# Designing a nanobody against a Rhizobium DUF6894 protein

The target is a DUF6894 domain-containing protein from Rhizobium.

Target sequence: MPRFYFNVVSDTGTVVDPDGSELATIEDARREAVQDARALMSQAILSGKDISARKIYICDEQGSLLLIVPFADTIRSAD

Starting nanobody, numbered sequentially rather than by an antibody scheme: QVQLVESGGGLVRPGGSLRLSCAASGSISIFDEMGWYRQAPGKQRELVARISSGGRTVYADSVKGRFTISRDNAKNAVYLQMNSLKPEDTAVYYCNAVKAGIDSAAYWGQGTQVTVSS

In silico complex, binder last:
Amino acid sequence: MPRFYFNVVSDTGTVVDPDGSELATIEDARREAVQDARALMSQAILSGKDISARKIYICDEQGSLLLIVPFADTIRSAD
Amino acid sequence: QVQLVESGGGLVRPGGSLRLSCAASGSISIFDEMGWYRQAPGKQRELVARISSGGRTVYADSVKGRFTISRDNAKNAVYLQMNSLKPEDTAVYYCNAVKAGIDSAAYWGQGTQVTVSS
């Protein structure tokens, strides 16, 4: 199975995913990134922090950038 | 659909220079990241240089100090200035662009050949 790396990028730097995840498809990786972003924002909100400006860069094993998933795009404004 | 078309490749002697251009059929302002990858025969495609919409750049270690990526939103183009070329720089160079979003996707050009040889 392909391995995808989920790097969290912000204005101040990048938190690199050192291990990656084996997933069957790029669409599986997209879904995981959405869940990861929501989980991280949920944790940050509990600490009084807004991290919705961050993005997940999904890369393959060769370091090719495949997708960019902004945290803010994983949630919708009420109303 | 945005198309990316590379140009500026060719044959050059070691130590020479080339400037690659990547023209887009639409506005490049929608792309969060644009860049250049290269692939030599029998090798995997590798990142050469990448530039964000904000102008932040990343370079492969093998090209730092020799190559410069730039982005011109008004001309809808991305450039790679390649100086001090070496035989190991020989490859097909591909332009790449990534639009961020839930519907994120990568776009690729068809490539331009760069050959560095005596």

All structures and binding outcomes here are computational predictions, and none has been measured.

## 1. A105V

The substitution A105V, in the binder's CDR3, is predicted to leave binding about unchanged. Ala105 only grazes target Leu66 and Leu67, and valine, though larger and more hydrophobic, does no more. The starting design remains the running best.

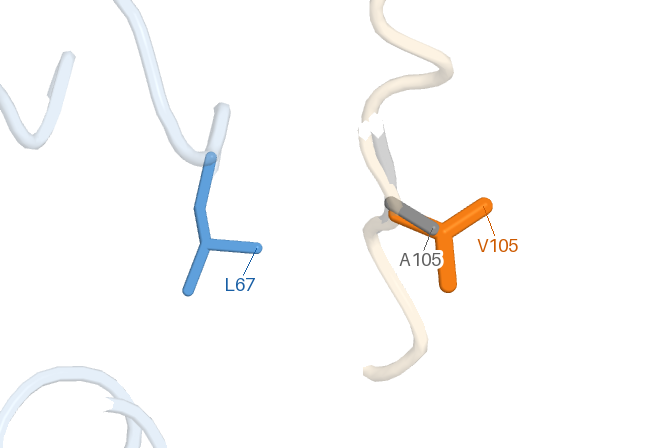
A105V beside target Leu67, with the old side chain gray, the new one orange and the target blue. The close-ups each come from a single predicted structure, whose polar contacts are dashed; the text counts only contacts that most of the models share.

## 2. D32L, R50V and S104T

Combining D32L in CDR1, R50V in CDR2 and S104T in CDR3 is predicted to impair binding severely. In the running best, Asp32 forms a salt bridge with target Lys55, and Arg50 is peripheral. Ser104 rests against target Leu67 and hydrogen-bonds to Arg30 and Ile68. The candidate has no reliable pose, so contacts cannot explain the loss, and it is dropped.

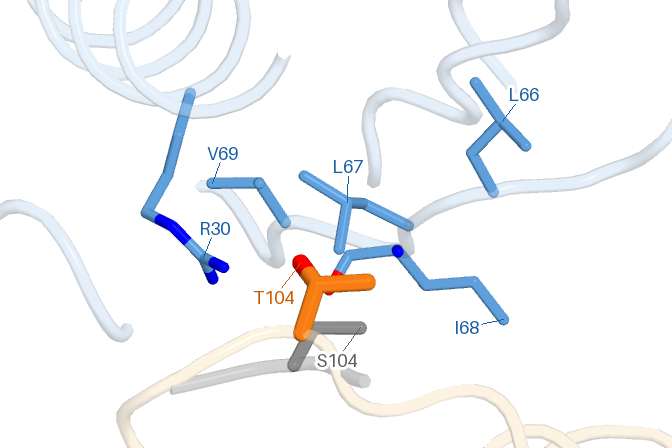
S104T overlaid on the running best's pose, near target Arg30, Leu67 and Ile68.

## 3. G101S, I102L and A105E

Little change in binding is predicted for G101S, I102L and A105E, all in CDR3. Ser101 keeps glycine's backbone hydrogen bond with target Ile68. Leu102, like isoleucine, lies against target Asp73 and Thr74 while its backbone bonds to Arg30, and Glu105 stays as marginal as alanine. Bonds made by the backbone plausibly tolerate such modest swaps. Nothing is carried forward.

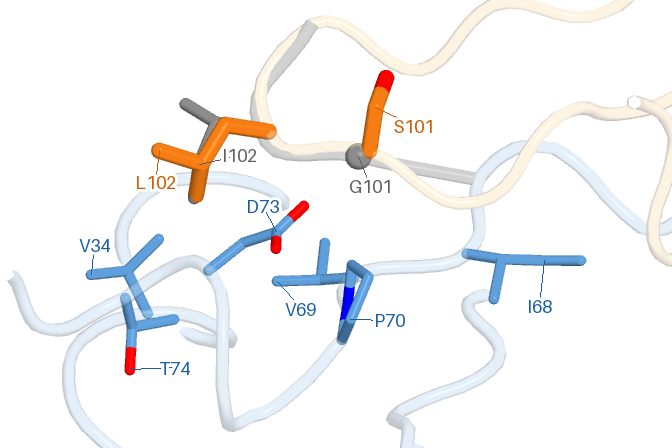
I102L and G101S near target Ile68, Pro70, Asp73 and Thr74.

## 4. R50V, A100M and A105Y

Together, R50V, A100M and A105Y are predicted to impair binding greatly, and the candidate is discarded. Only Ala100, in CDR3, starts with firm contacts, against target Ile68 and Pro70. Methionine might crowd that spot, but with no trustworthy pose, no single substitution can be blamed.

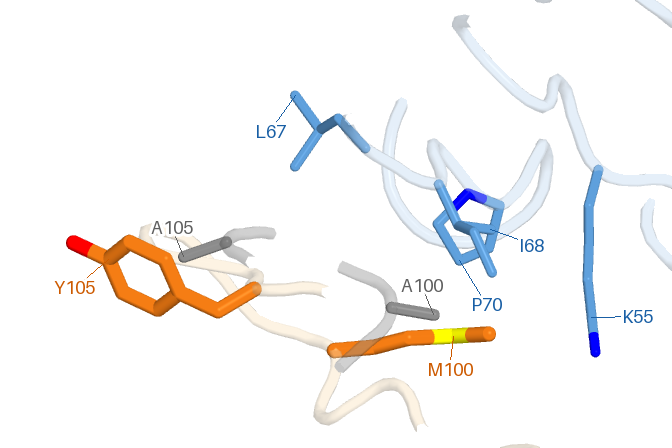
A100M and A105Y with target Lys55, Leu67, Ile68 and Pro70.

## 5. D32E, G101T and I102M

The candidate carrying D32E, G101T and I102M is predicted to improve binding and becomes the running best. Glu32 trades the salt bridge with target Lys55 for packing against Ile68. The backbone hydrogen bond with target Ile68 passes from binder position 101 to Met102, which also lies against target Arg30, Val69 and Asp73, while Thr101 makes only light contact.

Binder Ala106 gains a backbone bond with target Leu66, although Ala100 loses its packing and Ser104 its bond to target Arg30. CDR3 appears to resettle along the target strand, an effect that cannot be assigned to one substitution.

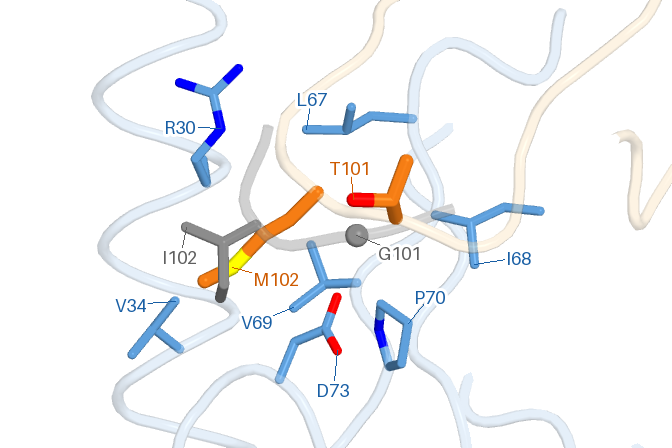
I102M and G101T among target Arg30, Ile68, Val69 and Asp73.

## 6. E32D

On its own, the reversion E32D is predicted to impair binding sharply, so Glu32 stays. Aspartate regains the salt bridge with target Lys55 but gives up the packing against Ile68. Both side chains carry the same charge, which suggests that glutamate's extra methylene supplies useful reach. A salt bridge is not automatically the better contact.

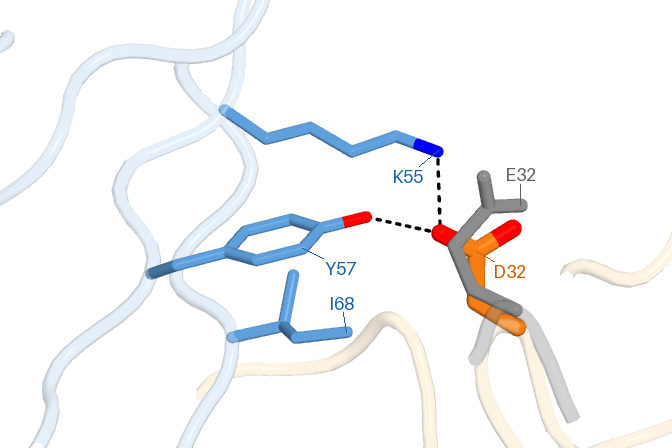
E32D beside target Lys55, Tyr57 and Ile68.

## 7. E32W, T101Y and A106W

Introducing E32W, T101Y and A106W is predicted to impair binding heavily. Large aromatic rings replace Glu32, which lies on target Ile68, the lightly engaged Thr101, and Ala106, whose backbone pairs with target Leu66. Crowding along the strand is possible, but the candidate cannot be placed with confidence. It is set aside.

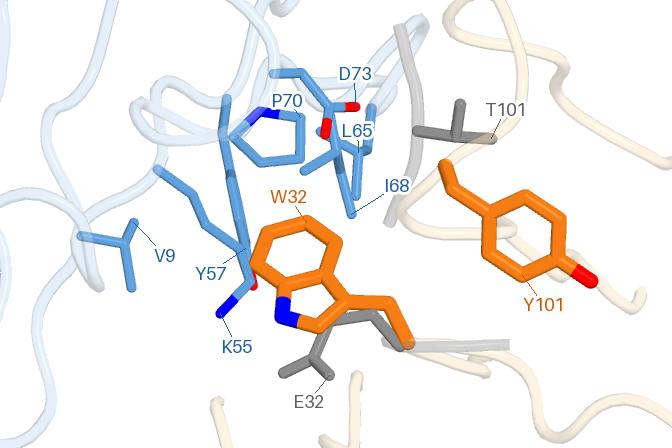
E32W and T101Y overlaid on the running best's pose, near target Lys55, Ile68 and Asp73.

## 8. A105Y

A105Y alone is predicted to improve binding and joins the running best. Where alanine only brushes the target strand, tyrosine packs against Leu67 and reaches a target helix, contacting Ile26 and Arg30 and hydrogen-bonding to Glu27 and Arg30. A broad ring with a polar tip seems to suit this mixed surface, outweighing the lost hydrogen bond between binder Gln44 and target Gln62. Candidate 4 also contains A105Y, so a poor combination can hide a useful substitution.

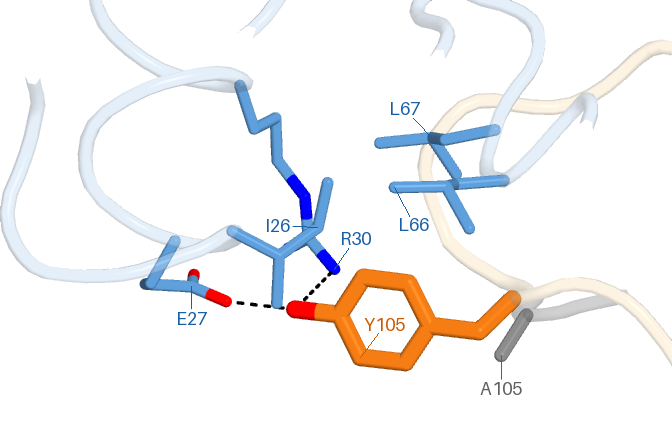
A105Y with target Ile26, Glu27, Arg30 and Leu67.

## 9. K99T and Y105A

Pairing K99T with Y105A in CDR3 is predicted to impair binding markedly, and neither is kept. Position 99 hardly meets target Ile68 as either lysine or threonine, whereas Ala105 forfeits tyrosine's packing and hydrogen bonds. That loss is the likelier cause, and new packing by binder Met102 against target Arg30 and Val34 does not compensate.

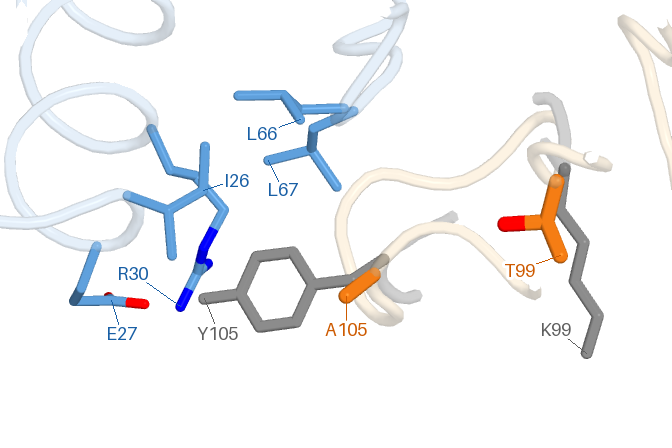
Y105A and K99T with target Ile26, Glu27, Arg30 and Leu67.

## 10. R56G

R56G, in CDR2, is predicted to be roughly neutral. Arg56 skims target Ser10, and glycine makes no lasting contact, so this side chain probably contributes little to the interface. The running best retains arginine.

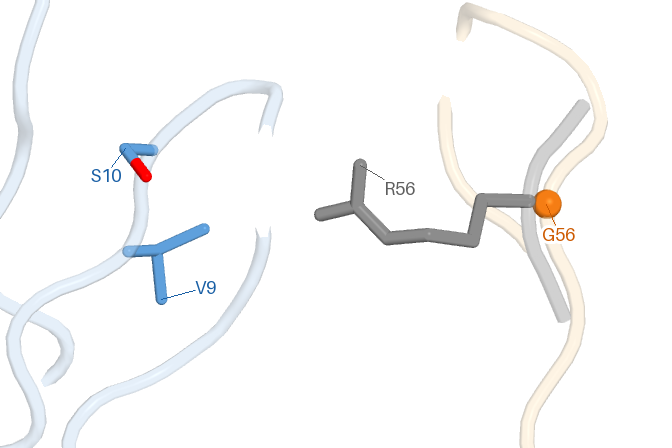
R56G near target Val9 and Ser10.

## 11. E32N, T101Y and Y105M

The set E32N, T101Y and Y105M is predicted to impair binding strongly and is rejected. In the running best, Glu32 meets target Ile68, Thr101 now hydrogen-bonds to target Asp73, and Tyr105 holds the helix.

In the candidate, the pose shifts. Asn32 bonds to target Asp19, Tyr101 lies against target Phe6, Asp17 and Asp36, and Met105 meets target Ala39 and Gln43. Binder Glu33 also leaves target Tyr57 and Leu65. The new contacts apparently cannot replace the old ones.

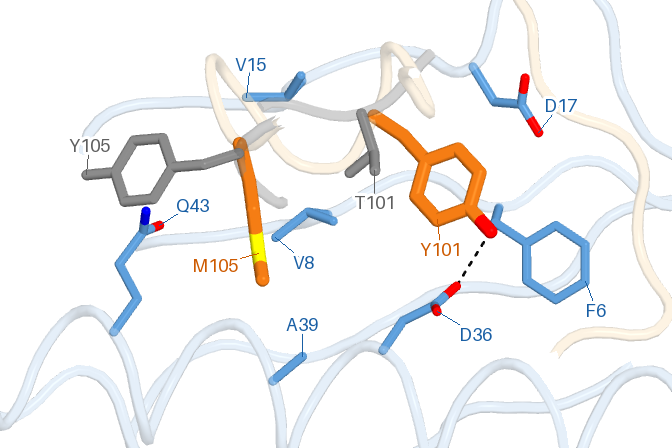
T101Y and Y105M near target Phe6, Asp36, Ala39 and Gln43, with the running best overlaid on the candidate's pose.

## 12. D103Y

Predicted binding is much the same with D103Y in CDR3. Asp103 has no consistent partner here, and tyrosine only grazes target Asp73, while binder Met102 gains contact with target Val34. An aromatic ring seems to add little without a surface to settle on. Asp103 stays.

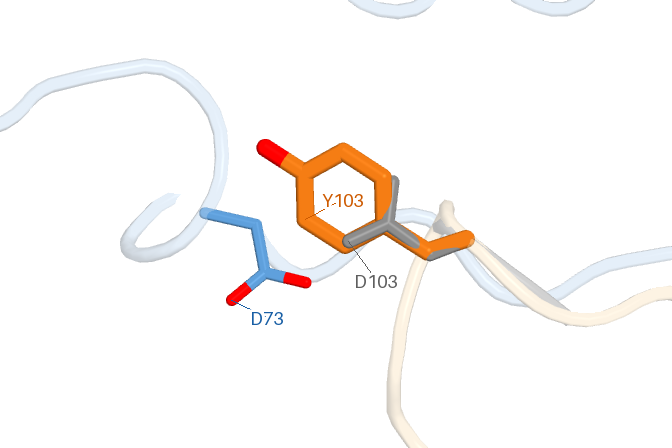
D103Y beside target Asp73.

## 13. A106Y

The single CDR3 substitution A106Y is predicted to impair binding severely. Tyrosine still contacts target Leu66, but alanine's backbone hydrogen bond with that residue disappears. Neighbouring Tyr105 also loses its packing against target Ile26 and its bonds to Glu27 and Arg30. The added bulk probably displaces this stretch of the loop, and Ala106 is retained.

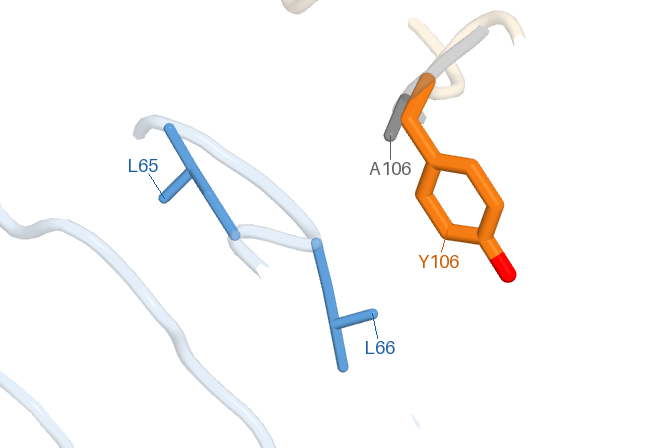
A106Y next to target Leu65 and Leu66.

## 14. R50N and Y105N

R50N with Y105N is predicted to impair binding, leaving the running best in place. Asn50 loses arginine's faint contacts with target Tyr57, Gly63 and Leu65. Asn105 only brushes target Ile26, Leu66 and Leu67, and although polar, it seems too short to reproduce tyrosine's hydrogen bonds. Position 105 loses more, but a contribution from position 50 cannot be excluded.

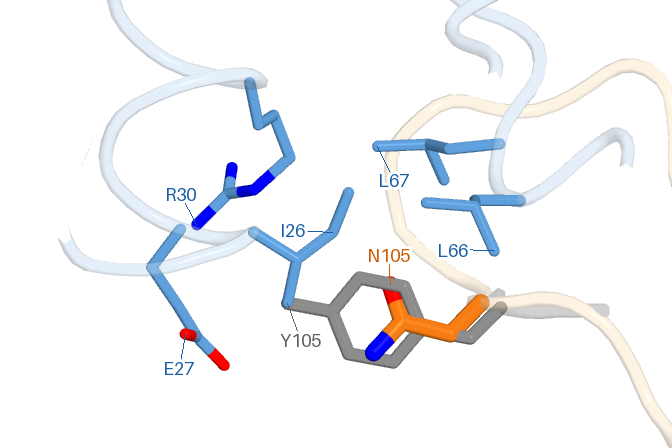
Y105N with target Ile26, Glu27, Arg30 and Leu67.

## 15. E33P, T101D and Y105E

A large impairment is predicted for E33P, T101D and Y105E, and none is adopted. Glu33, in CDR1, hydrogen-bonds to target Tyr57 and lies against Tyr57, Leu65 and Ile68. Neither Pro33 nor Glu105 keeps a stable contact. The binder takes a different pose, with Asp101 forming a salt bridge to target Lys49 and a backbone bond to Arg54. Removing Glu33 and Tyr105 together may leave too little to hold the original site.

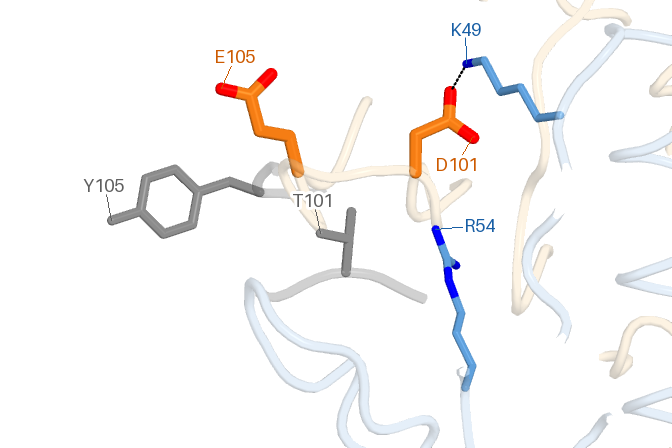
Y105E and T101D with target Lys49 and Arg54, the running best overlaid on the candidate's pose.

## 16. E33V, M102D and Y105T

E33V, M102D and Y105T are jointly predicted to impair binding greatly. Valine cannot make Glu33's side-chain hydrogen bond, threonine lacks Tyr105's reach, and aspartate would put a negative charge where Met102 meets target Val69 and Asp73. These remain conjectures, since no dependable pose emerges. The running best stands.

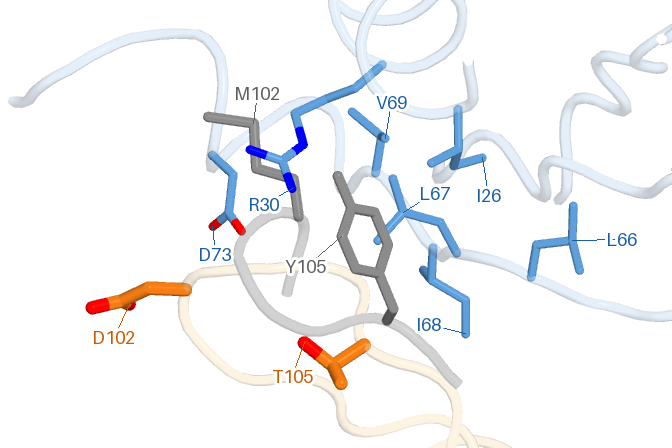
M102D and Y105T overlaid on the running best's pose, near target Ile26, Arg30, Val69 and Asp73.

## 17. E32T, T101Y and Y105R

With E32T, T101Y and Y105R, binding is predicted to be heavily impaired, and the candidate is dropped. The replaced residues engage target Ile68, Asp73 and the helix around Arg30, respectively, but the new pose is too uncertain to interpret. Every candidate containing Tyr101 fares badly, though always alongside other substitutions.

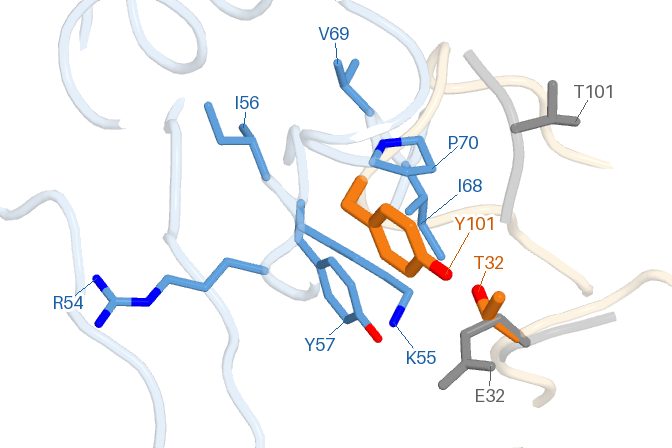
T101Y and E32T overlaid on the running best's pose, near target Lys55, Tyr57, Ile68 and Pro70.

## 18. K99F and T101S

The CDR3 pair K99F and T101S is predicted to improve binding, and both enter the running best. The contacts do not explain why. Phe99, like lysine, only skims target Ile68, and Ser101 gives up threonine's hydrogen bond to target Asp73 for glancing contacts. Neither substitution can be credited separately.

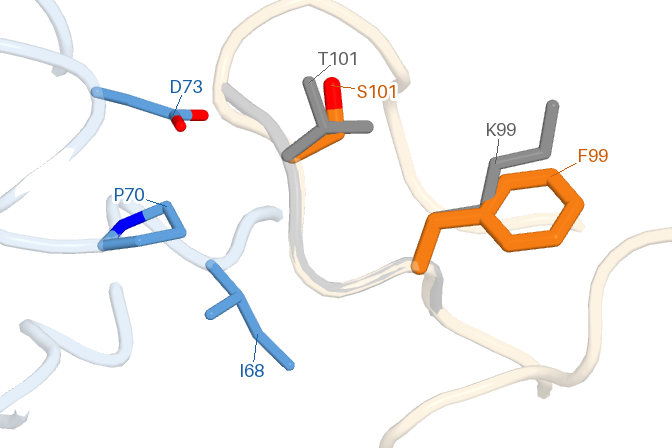
T101S and K99F near target Ile68, Pro70 and Asp73.

## 19. E32D, S101G and Y105E

Making E32D, S101G and Y105E is predicted to impair binding sharply, so the running best is unchanged. Asp32 exchanges packing against target Lys55 and Ile68 for the Lys55 salt bridge. Gly101 takes back the backbone bond with target Ile68 from Met102, and Ala100 regains its packing, as in the starting design. Binder Asn96 loses its bond to target Leu65, and Glu105 misses the helix. The outcome agrees with candidates 6 and 8, which isolate positions 32 and 105.

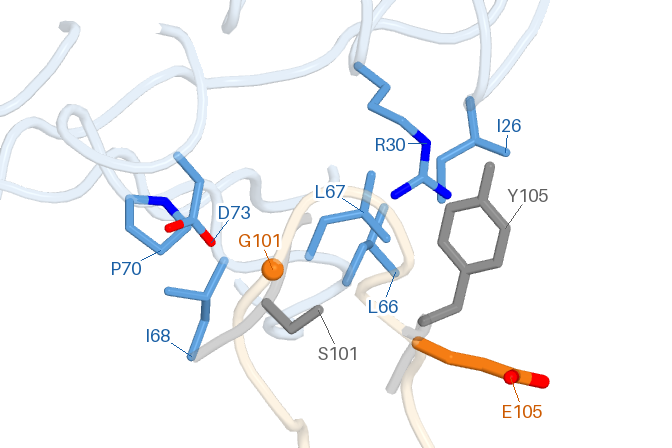
Y105E and S101G with target Ile26, Arg30, Leu67 and Ile68.

## What this target wants from a binder

The overall best is candidate 18, which carries D32E, K99F, G101S, I102M and A105Y. It is predicted to bind far better than the starting design, with a confidently modelled interface.

Final sequence: QVQLVESGGGLVRPGGSLRLSCAASGSISIFEEMGWYRQAPGKQRELVARISSGGRTVYADSVKGRFTISRDNAKNAVYLQMNSLKPEDTAVYYCNAVFASMDSYAYWGQGTQVTVSS

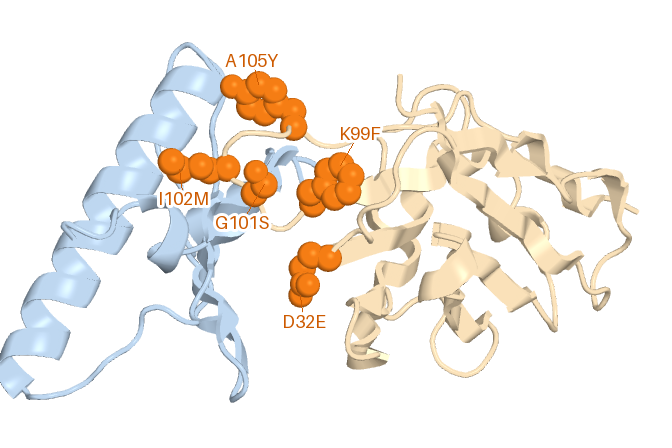
The final complex, with the target pale blue, the binder pale orange and the side chains that differ from the start as orange spheres.

The predictions favor a CDR3 that pairs with the target strand running from Leu66 to Pro70. The backbone of binder Met102 bonds with target Ile68, and that of Ala106 with target Leu66, while Val98 covers target Leu65, Leu67 and Ile68. Small alanine is strongly preferred to tyrosine at 106. Position 102 accommodates hydrophobic side chains, although methionine's own contribution is not isolated.

The clearest side-chain preferences are at 105 and 32. Tyrosine at 105 spans target Leu67 and the helix bearing Ile26, Glu27 and Arg30, supplying both packing and hydrogen bonds. At 32, glutamate lying against target Ile68 is favored over the shorter, salt-bridging aspartate.

Around this core, binder Glu33 bonds to target Tyr57, Asn96 bonds to the backbone of target Leu65, and Asp103 forms a salt bridge with target Arg30. Framework residues Tyr37, Gln44, Arg45 and Trp108 hold the target loop from Gln62 to Leu65. Phe99 and Ser101 are favored as a pair, for unclear reasons.

The predictions argue against adding bulk at 106, shortening Glu32 or replacing Tyr105, and against changing several of the engaged side chains at once when Tyr105 is among them. They offer little reward for the peripheral substitution tried at 56, or for a larger side chain that gains no firm contact, such as Val105 or Tyr103.